The starting design is an antibody Fv modeled against a WGR domain-containing protein from Corallococcus. All structures and outcomes here come from prediction, and no affinity has been measured.

Target: MSHFLANEALRSVVLYHPKPTEGWRYAVYTRKGGILDGRLLDSTPSTSFDEAQARMEQKLVELFGRPSTLRWEETSPGWWTGEALDGEA

Starting design: VH: QVQLVQSGAEMKKPGSSVKVSCKASGGTFSTIVFDWVRQAPGQGLEWMGGIDPEYDYTKYAEKFQGRLTITADRATNTAYMELSSLRFEDTAIYYCARLEYDLRHPRQFDYWGQGTLVTVSS VL: DIVMTQSPLSLPVTPGEPASISCRSNQSRIGDSDINNINWYLQRPGQSPQVLIYFADIRAPGVPDRFSGSGSGTDFTLKISRVEAEDVGVYYCMQRLGTVATFGPGTKVDIK

This is the structural model for those sequences.
Amino acid sequence: MSHFLANEALRSVVLYHPKPTEGWRYAVYTRKGGILDGRLLDSTPSTSFDEAQARMEQKLVELFGRPSTLRWEETSPGWWTGEALDGEA
Amino acid sequence: QVQLVQSGAEMKKPGSSVKVSCKASGGTFSTIVFDWVRQAPGQGLEWMGGIDPEYDYTKYAEKFQGRLTITADRATNTAYMELSSLRFEDTAIYYCARLEYDLRHPRQFDYWGQGTLVTVSS
Amino acid sequence: DIVMTQSPLSLPVTPGEPASISCRSNQSRIGDSDINNINWYLQRPGQSPQVLIYFADIRAPGVPDRFSGSGSGTDFTLKISRVEAEDVGVYYCMQRLGTVATFGPGTKVDIK
């Protein structure tokens, strides 16, 4: 299993619906200015945030090789930001 | 509104160094990642590297590793790049650009400075 | 390293007609085959670049809706539904994959 971002530190992740007819997308931001975005495969417009969040957190473990502690906030309708708490020094 | 203002044009000899500044106004420096992108005459855009001033972390494109240094001064909201061991092919316009974290919308390179021409000639 | 290509490199256009620019990355996504890591920029003559499209198909604020982006994986397209005189300049795609950003070579759009 590849940990593409293993040498990076998570800053935040955005989970969002770009259109009412699409499932969830994500954008991962790292503290070193890395950006990686994609889609949560098999999500639909009706997939709940709780399910999308759980899938996103699993993907973050795959990307970084370790769990992250996030504080999630809906910043506008259908747009959620998870800020990393494990970066607190 | 964030505005990025860069230092003026430079004339340099091969083997010397150049330091270019990029001052941000508006916004907060701690939520801003600065990147440097250059453009040689008649050529396209080339990403050089960037800095996150909040965590004092820098990143460099592999071809510039060893001769590019990017720094920031949080007190003045200013980022700097210094390129050493200048060659003729380093003649270019050097842009600073920044990513503003938008908790509602992912973004990158949404503000650009006016560019700084660096000419390397003997 | 990511290698980005664009086609065409030069695109003469007639105002009022559509235009289409292609961008291709030589890199497959690692562990996620559905990538949208392509931004599009316009650099008008004598100006700094400005963003048009984020993440393949999200139009930046204030960008006219005649601009649209599409694509996924390694192949992406910018379309202008009806070209206007102000649309001349060089269009760049850019892909960021982790910390590394790579621009395409640019497509110069000129009025015929």

Numbering is sequential along each chain. Binder residues are marked VH or VL, and all others belong to the target.

VH Pro106, in CDR-H3, rests on the strand residues Val14, Tyr16 and Trp79, while CDR-H2 tyrosines cover the loop at Arg31 and Lys32. The VL loops follow the strand from Gly34 to Arg39, with VL Gly98 bonded backbone to backbone with Ile35. Salt bridges join VL Asp32 to Lys59 and VL Asp57 to Arg25.

## Candidate 1

VL p.Asp32Ser is modeled here, and it appears to leave binding essentially unaffected. This CDR-L1 position loses its salt bridge to the helix residue Lys59, which serine only grazes. The bridge seems dispensable, as exposed ion pairs often are.

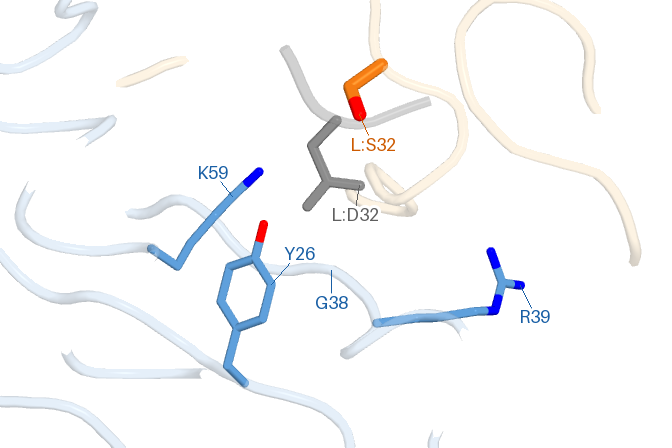
VL p.Asp32Ser near Lys59, with the old side chain gray, the new one orange and target residues blue. Here and below, any dashes link polar atoms that lie close in one sampled model; the discussion ignores those that don't recur across predictions.

## Candidate 2

With VH p.Arg107Gly, VL p.Asn36Gln and VL p.Phe55Ile, binding holds steady, per model. VL Gln36 reaches hydrogen bonds with Arg25 and Arg39, but the smaller VL Ile55 loses Ile35, and VH Gly107 gives up a faint touch on Tyr29. Gains and losses may cancel.

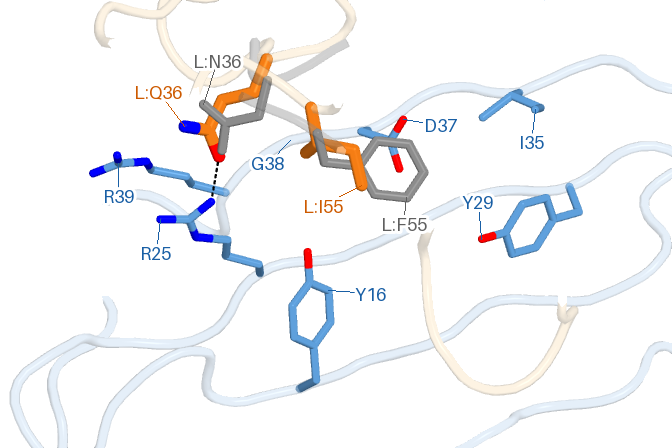
VL p.Asn36Gln and p.Phe55Ile near Arg25, Ile35, Asp37 and Arg39.

## Candidate 3

For VL p.Asn36Lys, the predicted verdict is an impaired binder. The lysine gains a backbone bond to Asp37 but brings positive charge close to Arg39. Repulsion is a plausible cause, since the previous candidate accommodates neutral glutamine here.

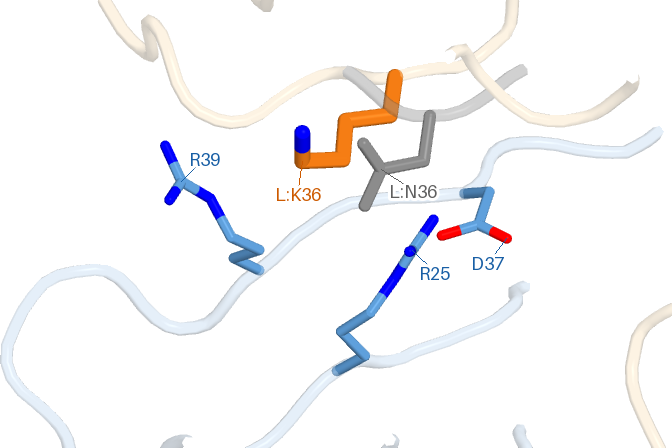
VL p.Asn36Lys near Arg25, Asp37 and Arg39.

## Candidate 4

The VH p.Tyr57Asp variant has computed binding on par with the starting design. Aspartate lies against Lys32 as tyrosine does, without forming a salt bridge. This CDR-H2 contact apparently needs no ring.

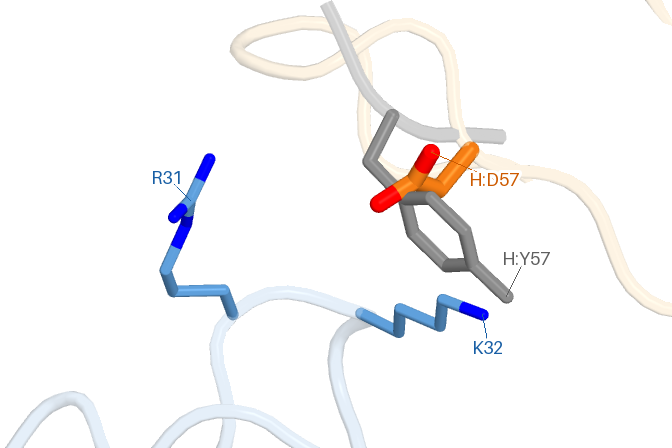
VH p.Tyr57Asp near Arg31 and Lys32.

## Candidate 5

In silico, VL p.Arg29Lys with VL p.Asp34Arg should lower affinity. VL position 29 has no steady target contact either way. VL Arg34 keeps Leu41 but trades packing against Arg39 for a backbone bond. Replacing an acid with a base beside that arginine is the likelier problem, though it is not isolated.

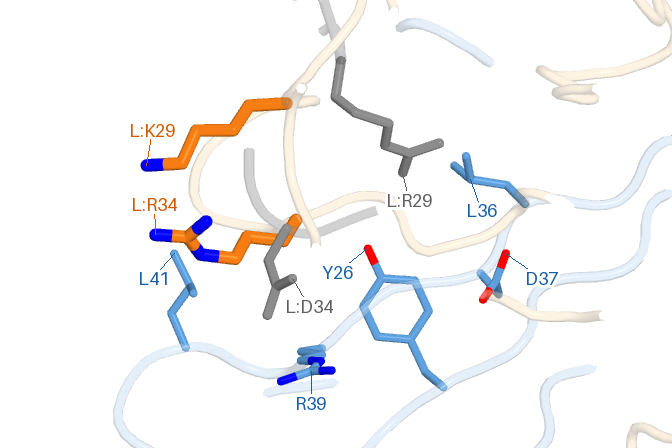
VL p.Asp34Arg and p.Arg29Lys, with Arg39 and Leu41.

## Candidate 6

Modeled alone, VL p.Arg29Asn appears to leave binding unchanged. Neither side chain settles against the target, which suggests a tolerant position. The starting sequence remains the best design so far.

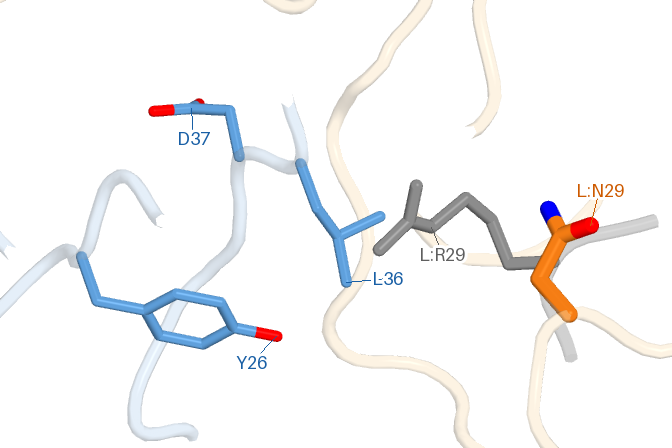
VL p.Arg29Asn, with Tyr26, Leu36 and Asp37.

## Candidate 7

With VL p.Ile58Phe, binding rises sharply, per model. Isoleucine at this CDR-L2 position only brushes Tyr16 and Arg25, whereas phenylalanine packs against Tyr16. The larger, flat ring probably suits this aromatic patch. Elsewhere, VH Asp52 and VH Tyr55 engage Lys32. The edit is carried forward.

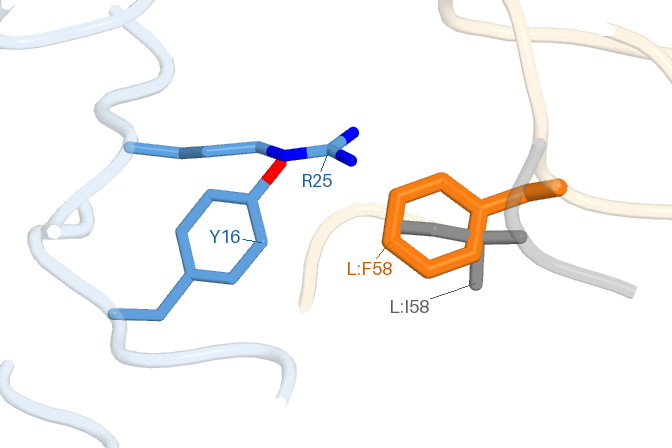
VL p.Ile58Phe near Tyr16 and Arg25.

## Candidate 8

VH p.Arg104Asn with VL p.Asn36His gives a predicted verdict of impaired binding. VH Arg104 in the best design so far pairs with Glu73 and Glu83, and neutral asparagine bonds to Thr81 instead. VL His36 keeps most of its predecessor's contacts. The lost charge pairing is the leading suspect, although CDR-H2 also loosens from Lys32.

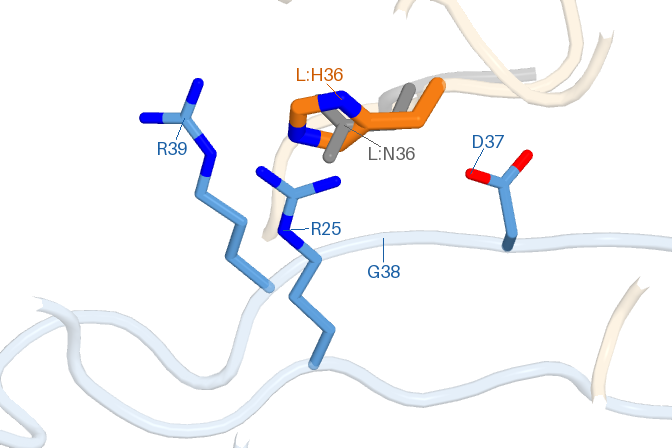
VL p.Asn36His near Asp37, Gly38 and Arg39.

## Candidate 9

For VH p.Tyr55Gln with VL p.Asn37Gln, computed binding is weaker than in the best design so far. VH Gln55 loses the tyrosine's hydrogen bond to Arg31 and its contact with Lys32, while VL Gln37 adds a bond to Asp37. The ring may cover the basic loop better, but the edits cannot be separated.

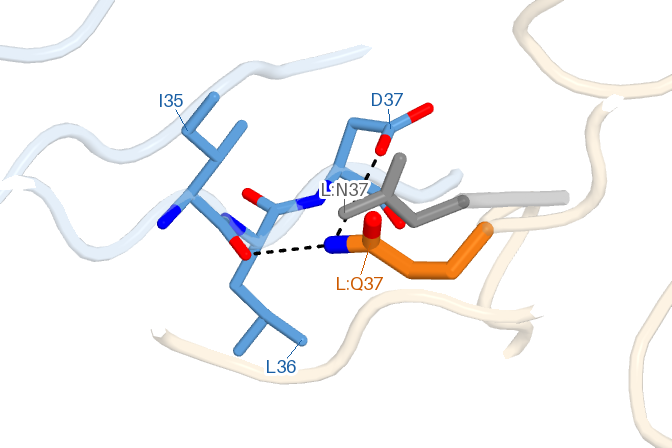
VL p.Asn37Gln near Ile35, Leu36 and Asp37.

## Candidate 10

In silico, VL p.Thr99Tyr should lower affinity greatly. Threonine at this CDR-L3 position skims the target, while tyrosine presses against Lys32 and Gly33. VH Asp52 and VH Tyr55 lose their hold on those residues, so in this setting the ring may crowd out CDR-H2.

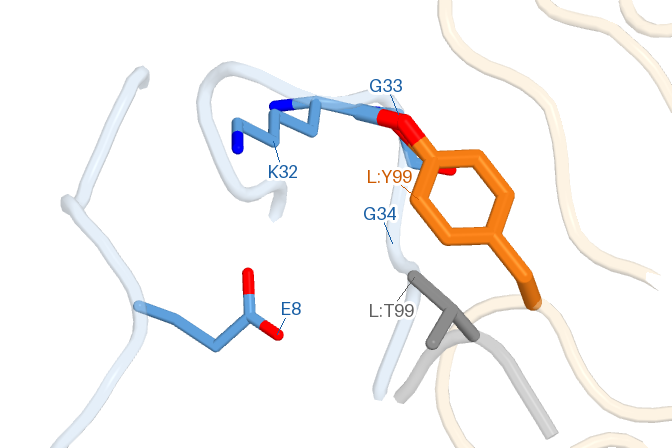
VL p.Thr99Tyr near Glu8, Lys32, Gly33 and Gly34.

## Candidate 11

The model with VL p.Asn37Phe appears to bind less well. The ring spreads over Arg25 and Asp37 through Arg39, but cannot keep asparagine's hydrogen bond to the Ile35 backbone. VH also loses bonds to Gly33 and Ser12. Here the added packing seems not to cover the losses.

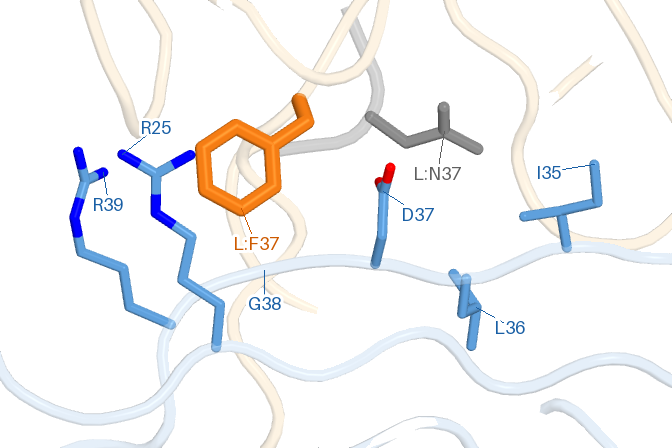
VL p.Asn37Phe near Arg25, Ile35, Asp37 and Arg39.

## Candidate 12

With VH p.Pro106Ala, VL p.Asp34Glu and VL p.Ala56Val, binding drops steeply, per model. VH Ala106 no longer reaches Trp79. VL Glu34 keeps Leu41 but loses aspartate's links to Tyr26, Arg39 and Lys59, so charge alone may not suffice. VL Val56 just brushes Arg39. Either of the first two edits could explain the drop.

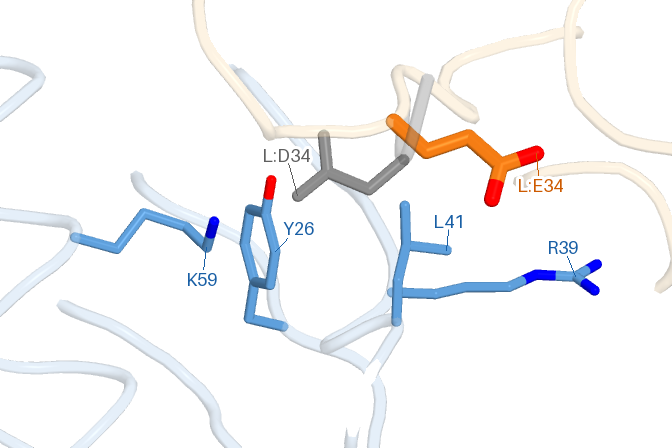
VL p.Asp34Glu, with Tyr26, Arg39, Leu41 and Lys59.

## Candidate 13

For VL p.Asn37Phe, p.Gly98Leu and p.Thr99Tyr together, the predicted verdict is an improved binder. VL Leu98 keeps the backbone bond to Ile35 and adds hydrophobic contact with Phe4 and Leu5. VL Tyr99 now hydrogen-bonds to Glu8 and Thr30, and VL Phe37 lies against Ile35 and Asp37.

Each aromatic edit is unfavorable alone. The leucine may seat CDR-L3 so that the tyrosine fits, but it is never tested by itself. All three edits are carried forward.

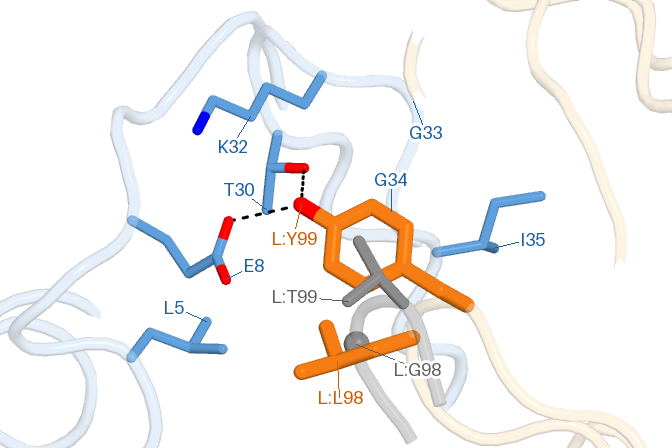
VL p.Gly98Leu and p.Thr99Tyr near Leu5, Glu8, Thr30 and Ile35.

## Candidate 14

With VH p.Pro106Val, VL p.Ile35Thr and VL p.Tyr99Ile, computed binding is on par with the best design so far. VH Val106 preserves contact with Val14, Tyr16 and Trp79, and VL position 35 stays marginal. VL Ile99 loses the tyrosine's hydrogen bonds, but VH Asp52 regains Gly33, perhaps compensating. These edits are not kept.

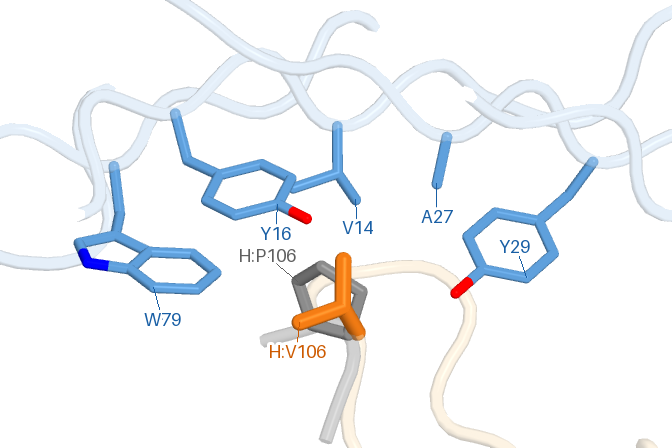
VH p.Pro106Val near Val14, Tyr16 and Trp79.

## Candidate 15

In silico, VH p.Asp52Asn with VL p.Ala56Val should raise affinity. VH Asp52 only grazes the loop, whereas asparagine rests against Lys32 and bonds to its backbone, possibly because an amide can donate a hydrogen bond. VH Gln108 also gains Tyr29 and Ile35. VL Val56 stays at the fringe of Arg39, so the asparagine is the likelier contributor, though not isolated. Both edits are carried forward.

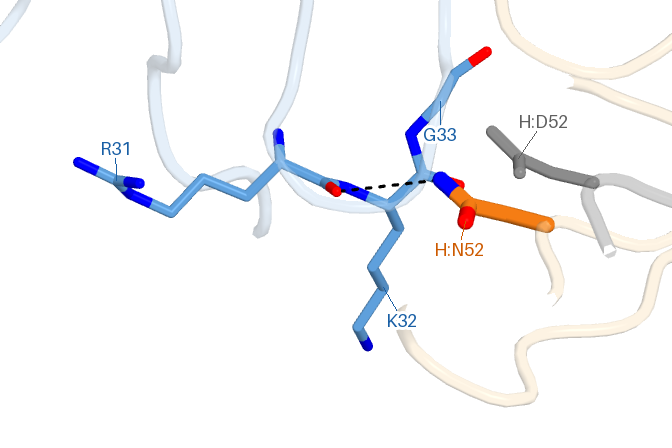
VH p.Asp52Asn near Arg31, Lys32 and Gly33.

## Candidate 16

Modeled together, VH p.Tyr57Trp, VL p.Arg96Val and VL p.Tyr99Gln appear to impair binding severely. VH Trp57 still meets Lys32, but VH Asn52 lets go of it. The short VL Val96 loses Ile35, and VL Gln99 retains only Gly34. Since Candidate 14 tolerates losing the tyrosine, the combined losses probably matter more than that one.

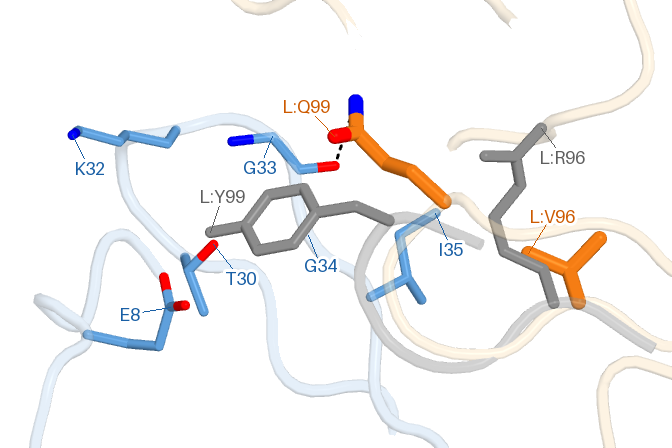
VL p.Tyr99Gln and p.Arg96Val, with Glu8, Thr30, Gly34 and Ile35.

## Candidate 17

With VH p.Tyr57Trp and VL p.Asp34Gly, binding drops, per model. VL Gly34 gives up the salt bridge and backbone bond to Arg39, along with the Leu41 contact. VH Trp57 stays against Lys32, while VH Asn52 again loses packing there. Either edit could contribute.

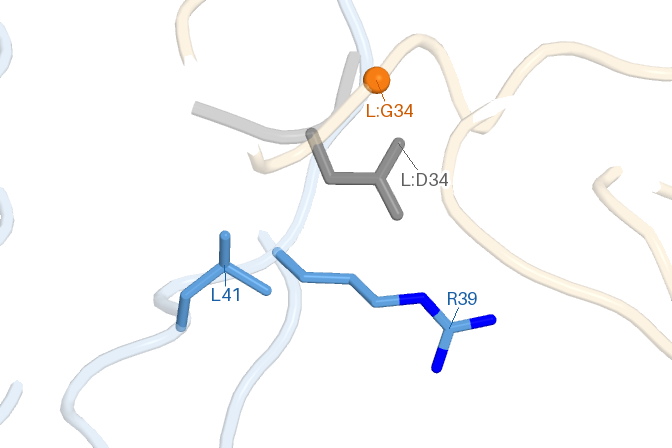
VL p.Asp34Gly, with Arg39 and Leu41.

## The best design

Candidate 15 is the best overall, with a confidently modeled interface and far better predicted binding than the start. It carries VH p.Asp52Asn and VL p.Asn37Phe, p.Ala56Val, p.Ile58Phe, p.Gly98Leu and p.Thr99Tyr.

Final design: VH: QVQLVQSGAEMKKPGSSVKVSCKASGGTFSTIVFDWVRQAPGQGLEWMGGINPEYDYTKYAEKFQGRLTITADRATNTAYMELSSLRFEDTAIYYCARLEYDLRHPRQFDYWGQGTLVTVSS VL: DIVMTQSPLSLPVTPGEPASISCRSNQSRIGDSDINFINWYLQRPGQSPQVLIYFVDFRAPGVPDRFSGSGSGTDFTLKISRVEAEDVGVYYCMQRLLYVATFGPGTKVDIK

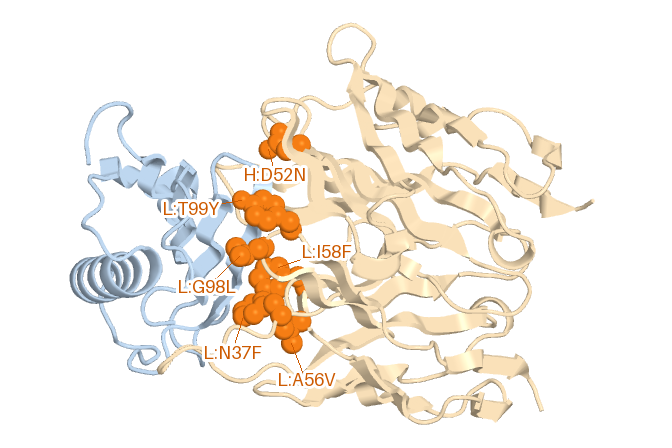
The whole final complex, with the target pale blue, the binder pale orange and side chains that differ from the start as orange spheres.

## What the target wants

The predictions most clearly favor an aromatic ring at VL 58, against Tyr16. Nearby, proline or valine at VH 106 covers Val14 and Trp79. VL Leu98 against Phe4 and Leu5, VL Tyr99 and VL Phe37 are favored as a set, with the backbone bond to Ile35 intact.

Around Arg31 and Lys32, the models favor a neutral amide at VH 52 and tyrosine at VH 55. They also support keeping VH Arg104 by Glu73, VL Arg96 on Ile35 and the short acid VL Asp34 by Arg39, though all of this rests on combined edits. VL 29 and VL 32 tolerate small polar replacements.

The predictions argue against positive charge beside Arg39, against either ring at VL 37 or VL 99 without its partners and, less certainly, against tryptophan at VH 57. Added bulk is favored where it meets a nonpolar patch without displacing a neighboring loop.